Scientist: Which surface does this nanobody cover on its target, a VapC family toxin from a Rhizobiaceae type II toxin-antitoxin system?

The target is MFLLSTQALMDIICENPDVTGWIRPVPAQNIHASVVSVAHVQAEILATPLEEGREVMDLALRAFVSFARRNNALELFDEGAGAVFSRIAPRDLQVDGDEDLGDMSRMVVATAIDRNLVLIEGSQPYHGQIDGLRVEDPYR

The starting binder is QVQLVETGGGLVQPGGSLRLSCTASGFAFEDYALTWYRQAPGKQRELVAVIENSPDFENYTDSVRGRFTISRDNTKNMVYLQMNSLKPEDTAVYYCNVFFRGSWGQGTQVTVSS

Structure prediction before any mutation:
Amino acid sequence: MFLLSTQALMDIICENPDVTGWIRPVPAQNIHASVVSVAHVQAEILATPLEEGREVMDLALRAFVSFARRNNALELFDEGAGAVFSRIAPRDLQVDGDEDLGDMSRMVVATAIDRNLVLIEGSQPYHGQIDGLRVEDPYR
Amino acid sequence: QVQLVETGGGLVQPGGSLRLSCTASGFAFEDYALTWYRQAPGKQRELVAVIENSPDFENYTDSVRGRFTISRDNTKNMVYLQMNSLKPEDTAVYYCNVFFRGSWGQGTQVTVSS
């Protein structure tokens, strides 16, 4: 069972060939997404100008969410994930560019750990810093 | 292997109608959402319609809503796009696809010209 990172979800909506190529052999019901990632992607779509494909991306996201919900693959941020989040929230977790891992990303990571899901995300320094986090990189 | 074959394109005058068909194989057709995309010359491929597997829910971009109707026949592994009130800006190569299982076929050309 896999959990899409926020960037991987966005890349699916935008038909990025690396992520869509990686996902093709995976049973679609095994692809989960966090409501945190969906909310972020929705916000980015709403901020996208109409002439830059907002309508198409909105249709794609709604189709994805409908399918994920039907398959019980839309993950809520509940008390269990919150407990994991509180353990990783104070940690120094690095992403590329010497930046700290943001709170929304920590919520998605916490969900993956709590639900024992494999996170789908491009390689990042922090991936090796967290016990119990399993990651697949769809971009390599 | 997922295989998708589009047919039914052609040349039509503005205000005319066409019905596109897509034959799909290589997957459990009834379990997936089906899509139609189009690509006009010099533009990116864009999603225009989606039909879900259950319930049979469909949705459209605003540019085609009210004019195009997507439908599916699970017994024949077919997806259709009924296009009415066609406009020159609907001129494109049309592709069907399977949500998450995408493999692009050759498409079918629709040309709306007086």

Colleague: A mostly helical patch, where hydrophobic residues such as Ile12, Leu59, Phe64 and Phe67 lie among charged ones such as Glu15 and Arg70. Numbering is sequential along each chain, without an antibody scheme. All structures and binding changes here are computed, not measured. Each candidate is compared with the parent, the best design so far.

Scientist: What happens with D31Q, N59Y and F99V together?

Colleague: They are predicted to diminish binding. In the parent, CDR1's Asp31 grazes target Phe67, CDR2's Asn59 rests on target Leu59, and CDR3's Phe99 lies against target Ala60, Ala63 and Phe64. The candidate has no reliable placement, and no single mutation can be blamed.

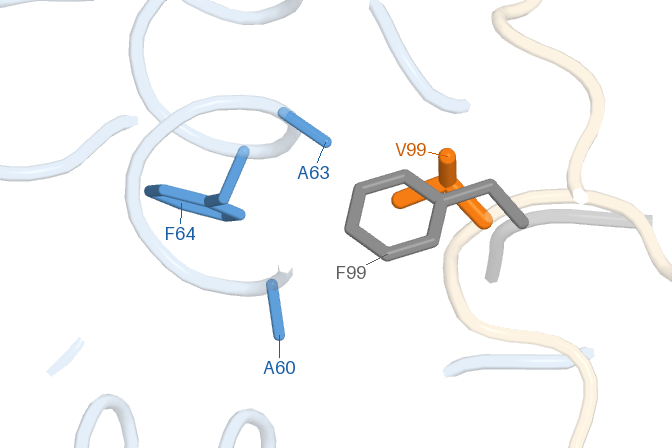
F99V near target Ala60, Ala63 and Phe64, with the old side chain gray, the new one orange and target residues blue. Each close-up shows one of several predicted models, with close polar atoms joined by dashes; the discussion ignores those that don't recur across predictions.

Scientist: And F100R, in CDR3?

Colleague: That is predicted to diminish binding. Phe100 nestles against target Ile12, Phe64 and Phe67, whereas the arginine version cannot be placed with confidence. A charge probably suits those hydrophobic neighbours poorly.

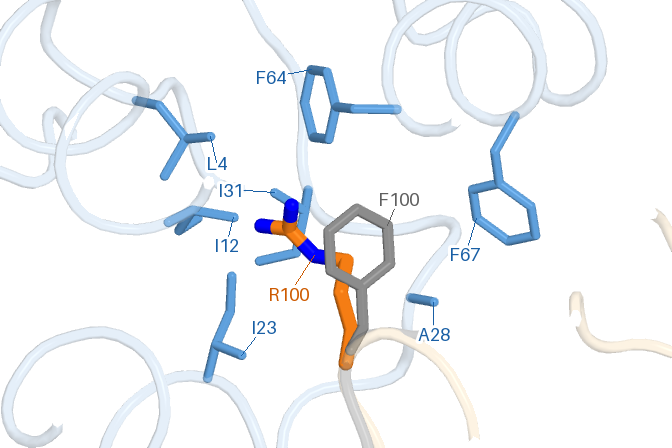
F100R laid onto the parent's pose, near target Ile12, Phe64 and Phe67.

Scientist: What about S54D, N59I and F100N?

Colleague: The prediction is diminished binding. The parent's Ser54, in CDR2, has a backbone hydrogen bond with target Arg70, but this candidate's pose is too uncertain to trace that contact or the one to target Leu59. Losing the Phe100 ring is a plausible cause, though not isolated here.

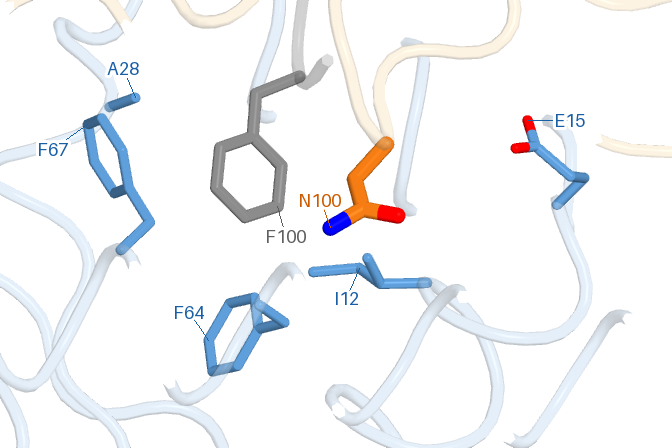
F100N near target Ile12, Phe64 and Phe67.

Scientist: What does A33I do in CDR1?

Colleague: It is predicted to boost binding. Alanine makes no steady contact, while isoleucine reaches target Ala63 and Phe67, apparently filling a hydrophobic gap. Binder Phe57 also settles against target Arg62 and Ala63, and binder Phe99 leaves Ala63. The parent now carries Ile33.

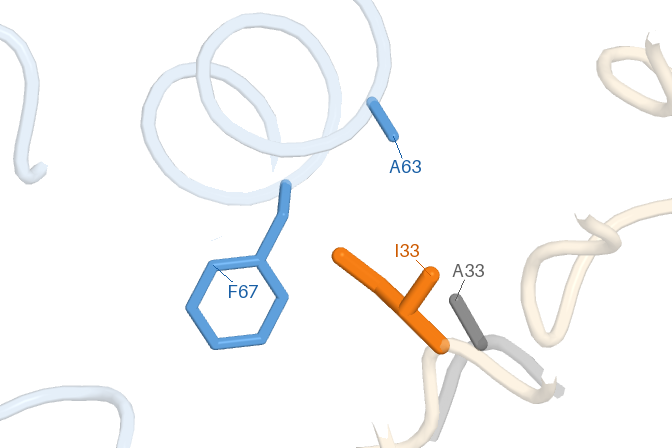
A33I with target Ala63 and Phe67.

Scientist: How do E52N, N53D and F57D fare in CDR2?

Colleague: Together they are predicted to boost binding greatly. Glu52 hydrogen-bonds to target Ser66 and forms a salt bridge with Arg70. Its replacement, Asn52, hydrogen-bonds to the target's Ala63 backbone and Arg70, and leans on Phe67. Asn53 has no steady partner, but Asp53 meets target Phe67, pairs with Arg70 and hydrogen-bonds to Asn71. Asp57 trades the old ring's contacts for a hydrogen bond to target Ser66 and a salt bridge to Arg70.

Surrounding that positive arginine with acidic groups likely helps, though the credit is shared. All three mutations join the parent.

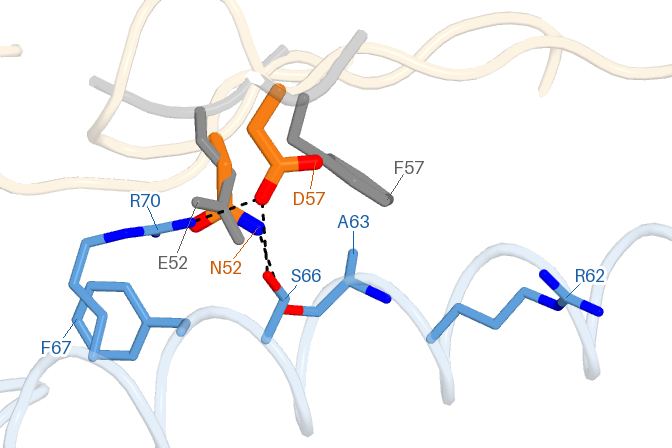
E52N and F57D with target Arg62, Ala63, Ser66, Phe67 and Arg70.

Scientist: Take N52L, N59E and G102S.

Colleague: A large predicted drop in binding follows. Leu52 touches target Ala63 but cannot make asparagine's side-chain hydrogen bonds. Glu59 stays on target Leu59 and adds a salt bridge to Arg62, while CDR3's Ser102 skims target Glu15 and Thr20 instead of Arg24. Binder Asp53 also loses target Asn71. The new salt bridge seemingly cannot offset a disturbed CDR2 network.

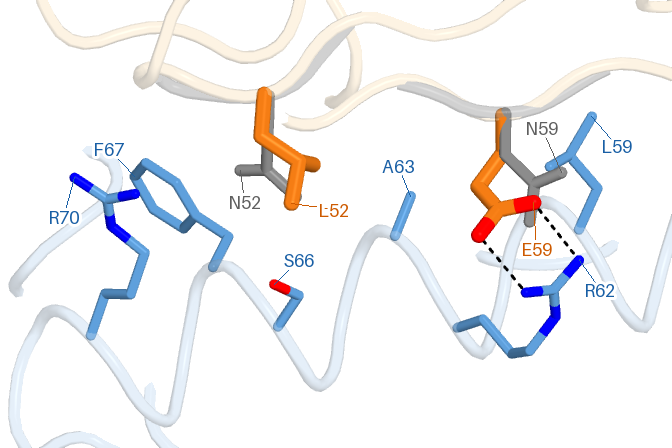
N52L and N59E with target Leu59, Arg62, Ala63 and Arg70.

Scientist: And D53Y, D57E and F99N?

Colleague: This set is predicted to diminish binding sharply. No dependable pose emerges. Tyrosine removes one charge facing target Arg70, glutamate lengthens the other, and asparagine puts a polar group where Phe99 meets target Phe64. Any of these could matter.

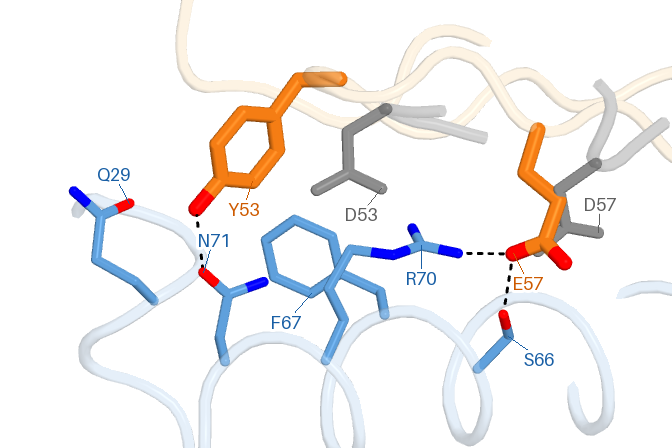
D53Y and D57E near target Ser66, Phe67, Arg70 and Asn71.

Scientist: What comes of F99L?

Colleague: Leucine is predicted to boost binding. It gives up the ring's contact with target Phe64 and only brushes Ala60 and Ala63. However, binder Phe100 gains target Ile13 and Ala60, and binder Arg101 gains target Ile23. This smaller hydrophobic residue may let its neighbours settle more closely. Leu99 enters the parent.

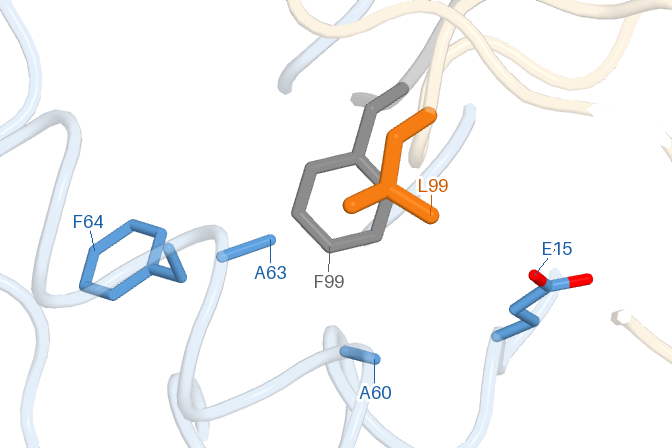
F99L with target Ala60, Ala63 and Phe64.

Scientist: How about L34M, in CDR1?

Colleague: Predicted binding is essentially unchanged. Neither side chain steadily touches the target, and although binder Phe100 loses target Ile23, that seems to cost little. Leu34 stays.

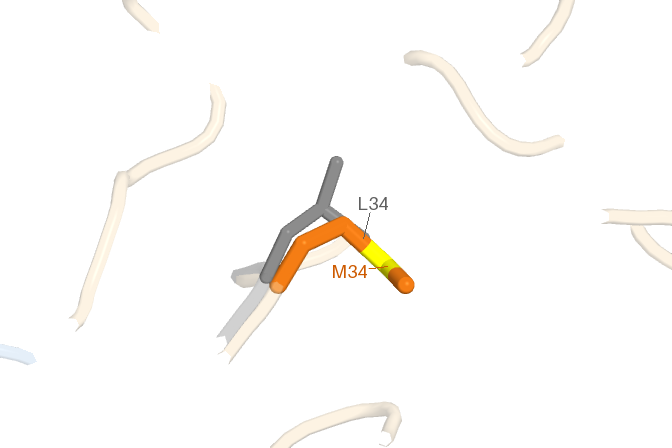
L34M, with no target residue close enough to draw.

Scientist: And G102D?

Colleague: It is predicted to diminish binding. Glycine lightly touches target Thr20 and Arg24, aspartate only Thr20. Binder Leu99 closes on target Ala60, but binder Arg101 loses its packing and hydrogen bond with target Ile23. Glycine's flexibility may help seat this loop.

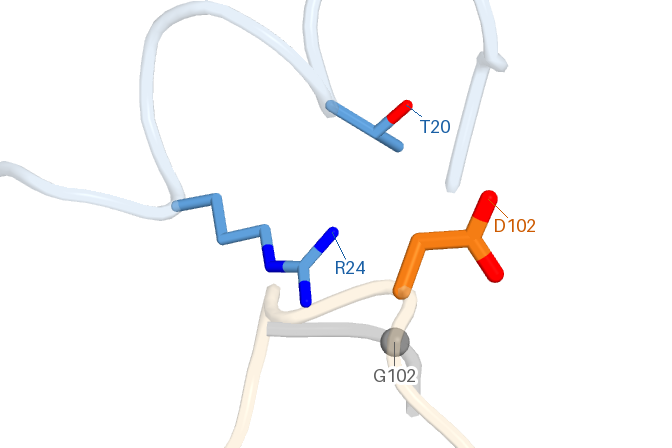
G102D with target Thr20 and Arg24.

Scientist: What does S54D do alone?

Colleague: It leaves predicted binding about level. Aspartate rests against target Arg70 as serine does, without forming a salt bridge, perhaps because binder Asp53 and Asp57 already serve that charge. The parent keeps Ser54.

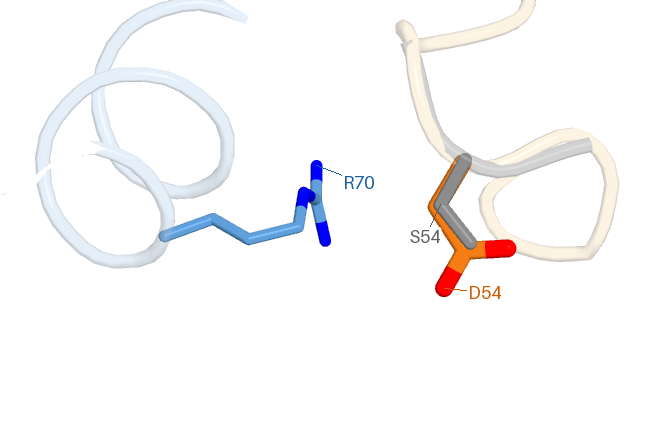
S54D with target Arg70.

Scientist: And D57Q?

Colleague: That mutation is predicted to diminish binding severely. Neutral glutamine keeps the hydrogen bond to target Ser66 but loses the salt bridge to Arg70. Binder Asn52 shifts from the target's Ala63 backbone to Ser66, and binder Asp53 lets go of target Asn71. The short, charged aspartate appears to hold this network together.

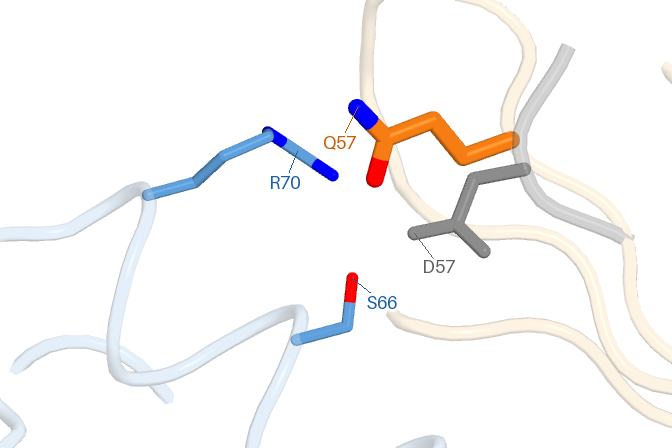
D57Q with target Ser66 and Arg70.

Scientist: What about S54N?

Colleague: Binding is predicted to hold roughly steady. Asparagine also lies against target Arg70. Binder Asn52 gains a hydrogen bond to that arginine, while framework Leu47 loses target Leu59. The position seems tolerant of small polar residues, and serine remains.

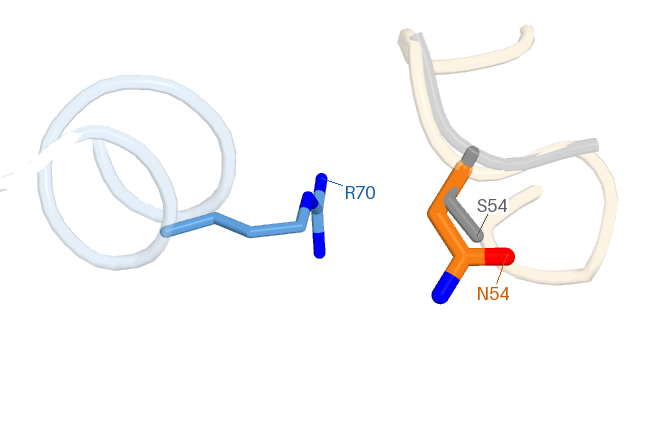
S54N with target Arg70.

Scientist: How do D31P, N52A and N59F turn out?

Colleague: They are predicted to diminish binding substantially. Pro31 meets target Arg70 in place of aspartate's faint contacts, and Phe59 keeps target Leu59. Ala52 loses both the hydrogen bond to the target's Ala63 backbone and the contact with Phe67. Binder Asp53 again loses target Asn71. The echo of the N52L candidate suggests Asn52 matters, though neither isolates it.

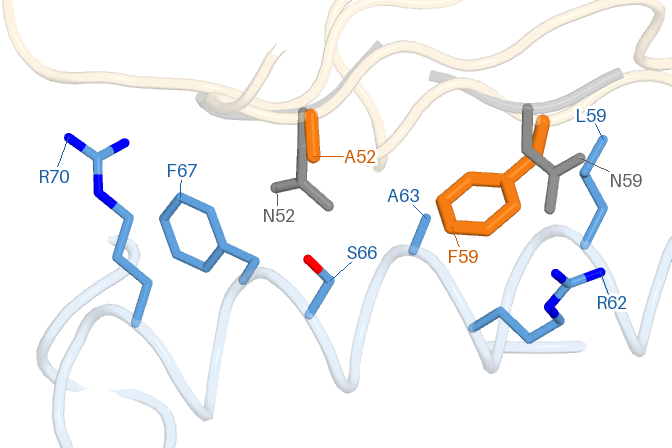
N59F and N52A with target Leu59, Ala63 and Phe67.

Scientist: And I33W?

Colleague: Tryptophan is predicted to diminish binding steeply. Isoleucine fits against target Ala63 and Phe67, whereas this candidate has no trustworthy placement. The space probably takes more than alanine but less than a double ring.

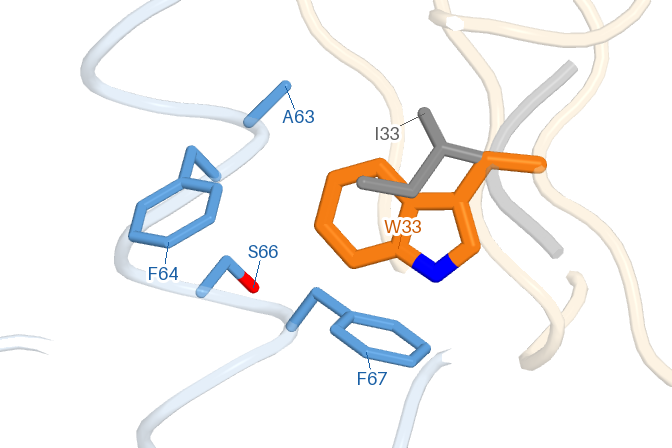
I33W near target Ala63, Phe64, Ser66 and Phe67.

Scientist: What does D31H change?

Colleague: Very little in predicted binding. Histidine, like aspartate, only skims target Ala28, Gln29 and Phe67, as suits a position at the rim. Asp31 is retained.

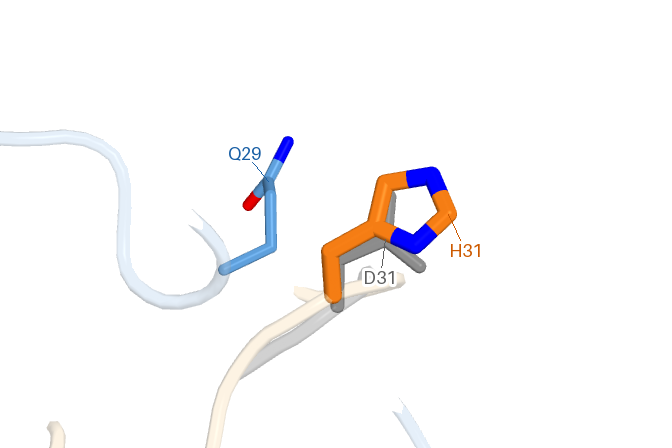
D31H with target Gln29.

Scientist: Which design comes out best overall?

Colleague: The one carrying A33I, E52N, N53D, F57D and F99L. Its modelled interface is confident, and it is predicted to bind far better than the start.

Its sequence is QVQLVETGGGLVQPGGSLRLSCTASGFAFEDYILTWYRQAPGKQRELVAVINDSPDDENYTDSVRGRFTISRDNTKNMVYLQMNSLKPEDTAVYYCNVLFRGSWGQGTQVTVSS

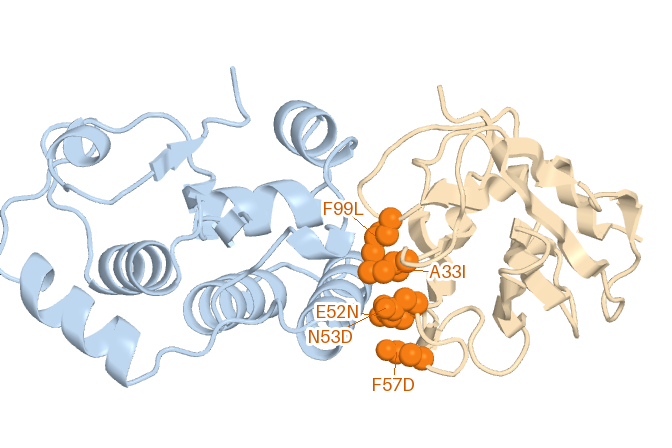
The final complex, with the target pale blue, the binder pale orange and side chains that differ from the start as orange spheres.

Scientist: So what does this target want from a binder?

Colleague: The predictions favor Phe100 in the target's hydrophobic patch around Ile12, Ile13 and Phe64, with leucine at binder position 99 and medium-sized Ile33 against target Ala63 and Phe67. They favor a polar CDR2, with Asp53 and Asp57 pairing with target Arg70 and Asn52 bonding to the target's Ala63 backbone. Binder Arg101 holds the target backbone at Ile23, Arg24 and Val26, while framework Tyr37 and Leu47 meet target Glu15 and Leu59, though none of those three is varied.

They disfavor arginine at binder position 100, tryptophan at 33, neutral glutamine at 57 and aspartate in place of Gly102. Binder positions 31, 34 and 54 accept the single mutations tried, with no clear predicted gain.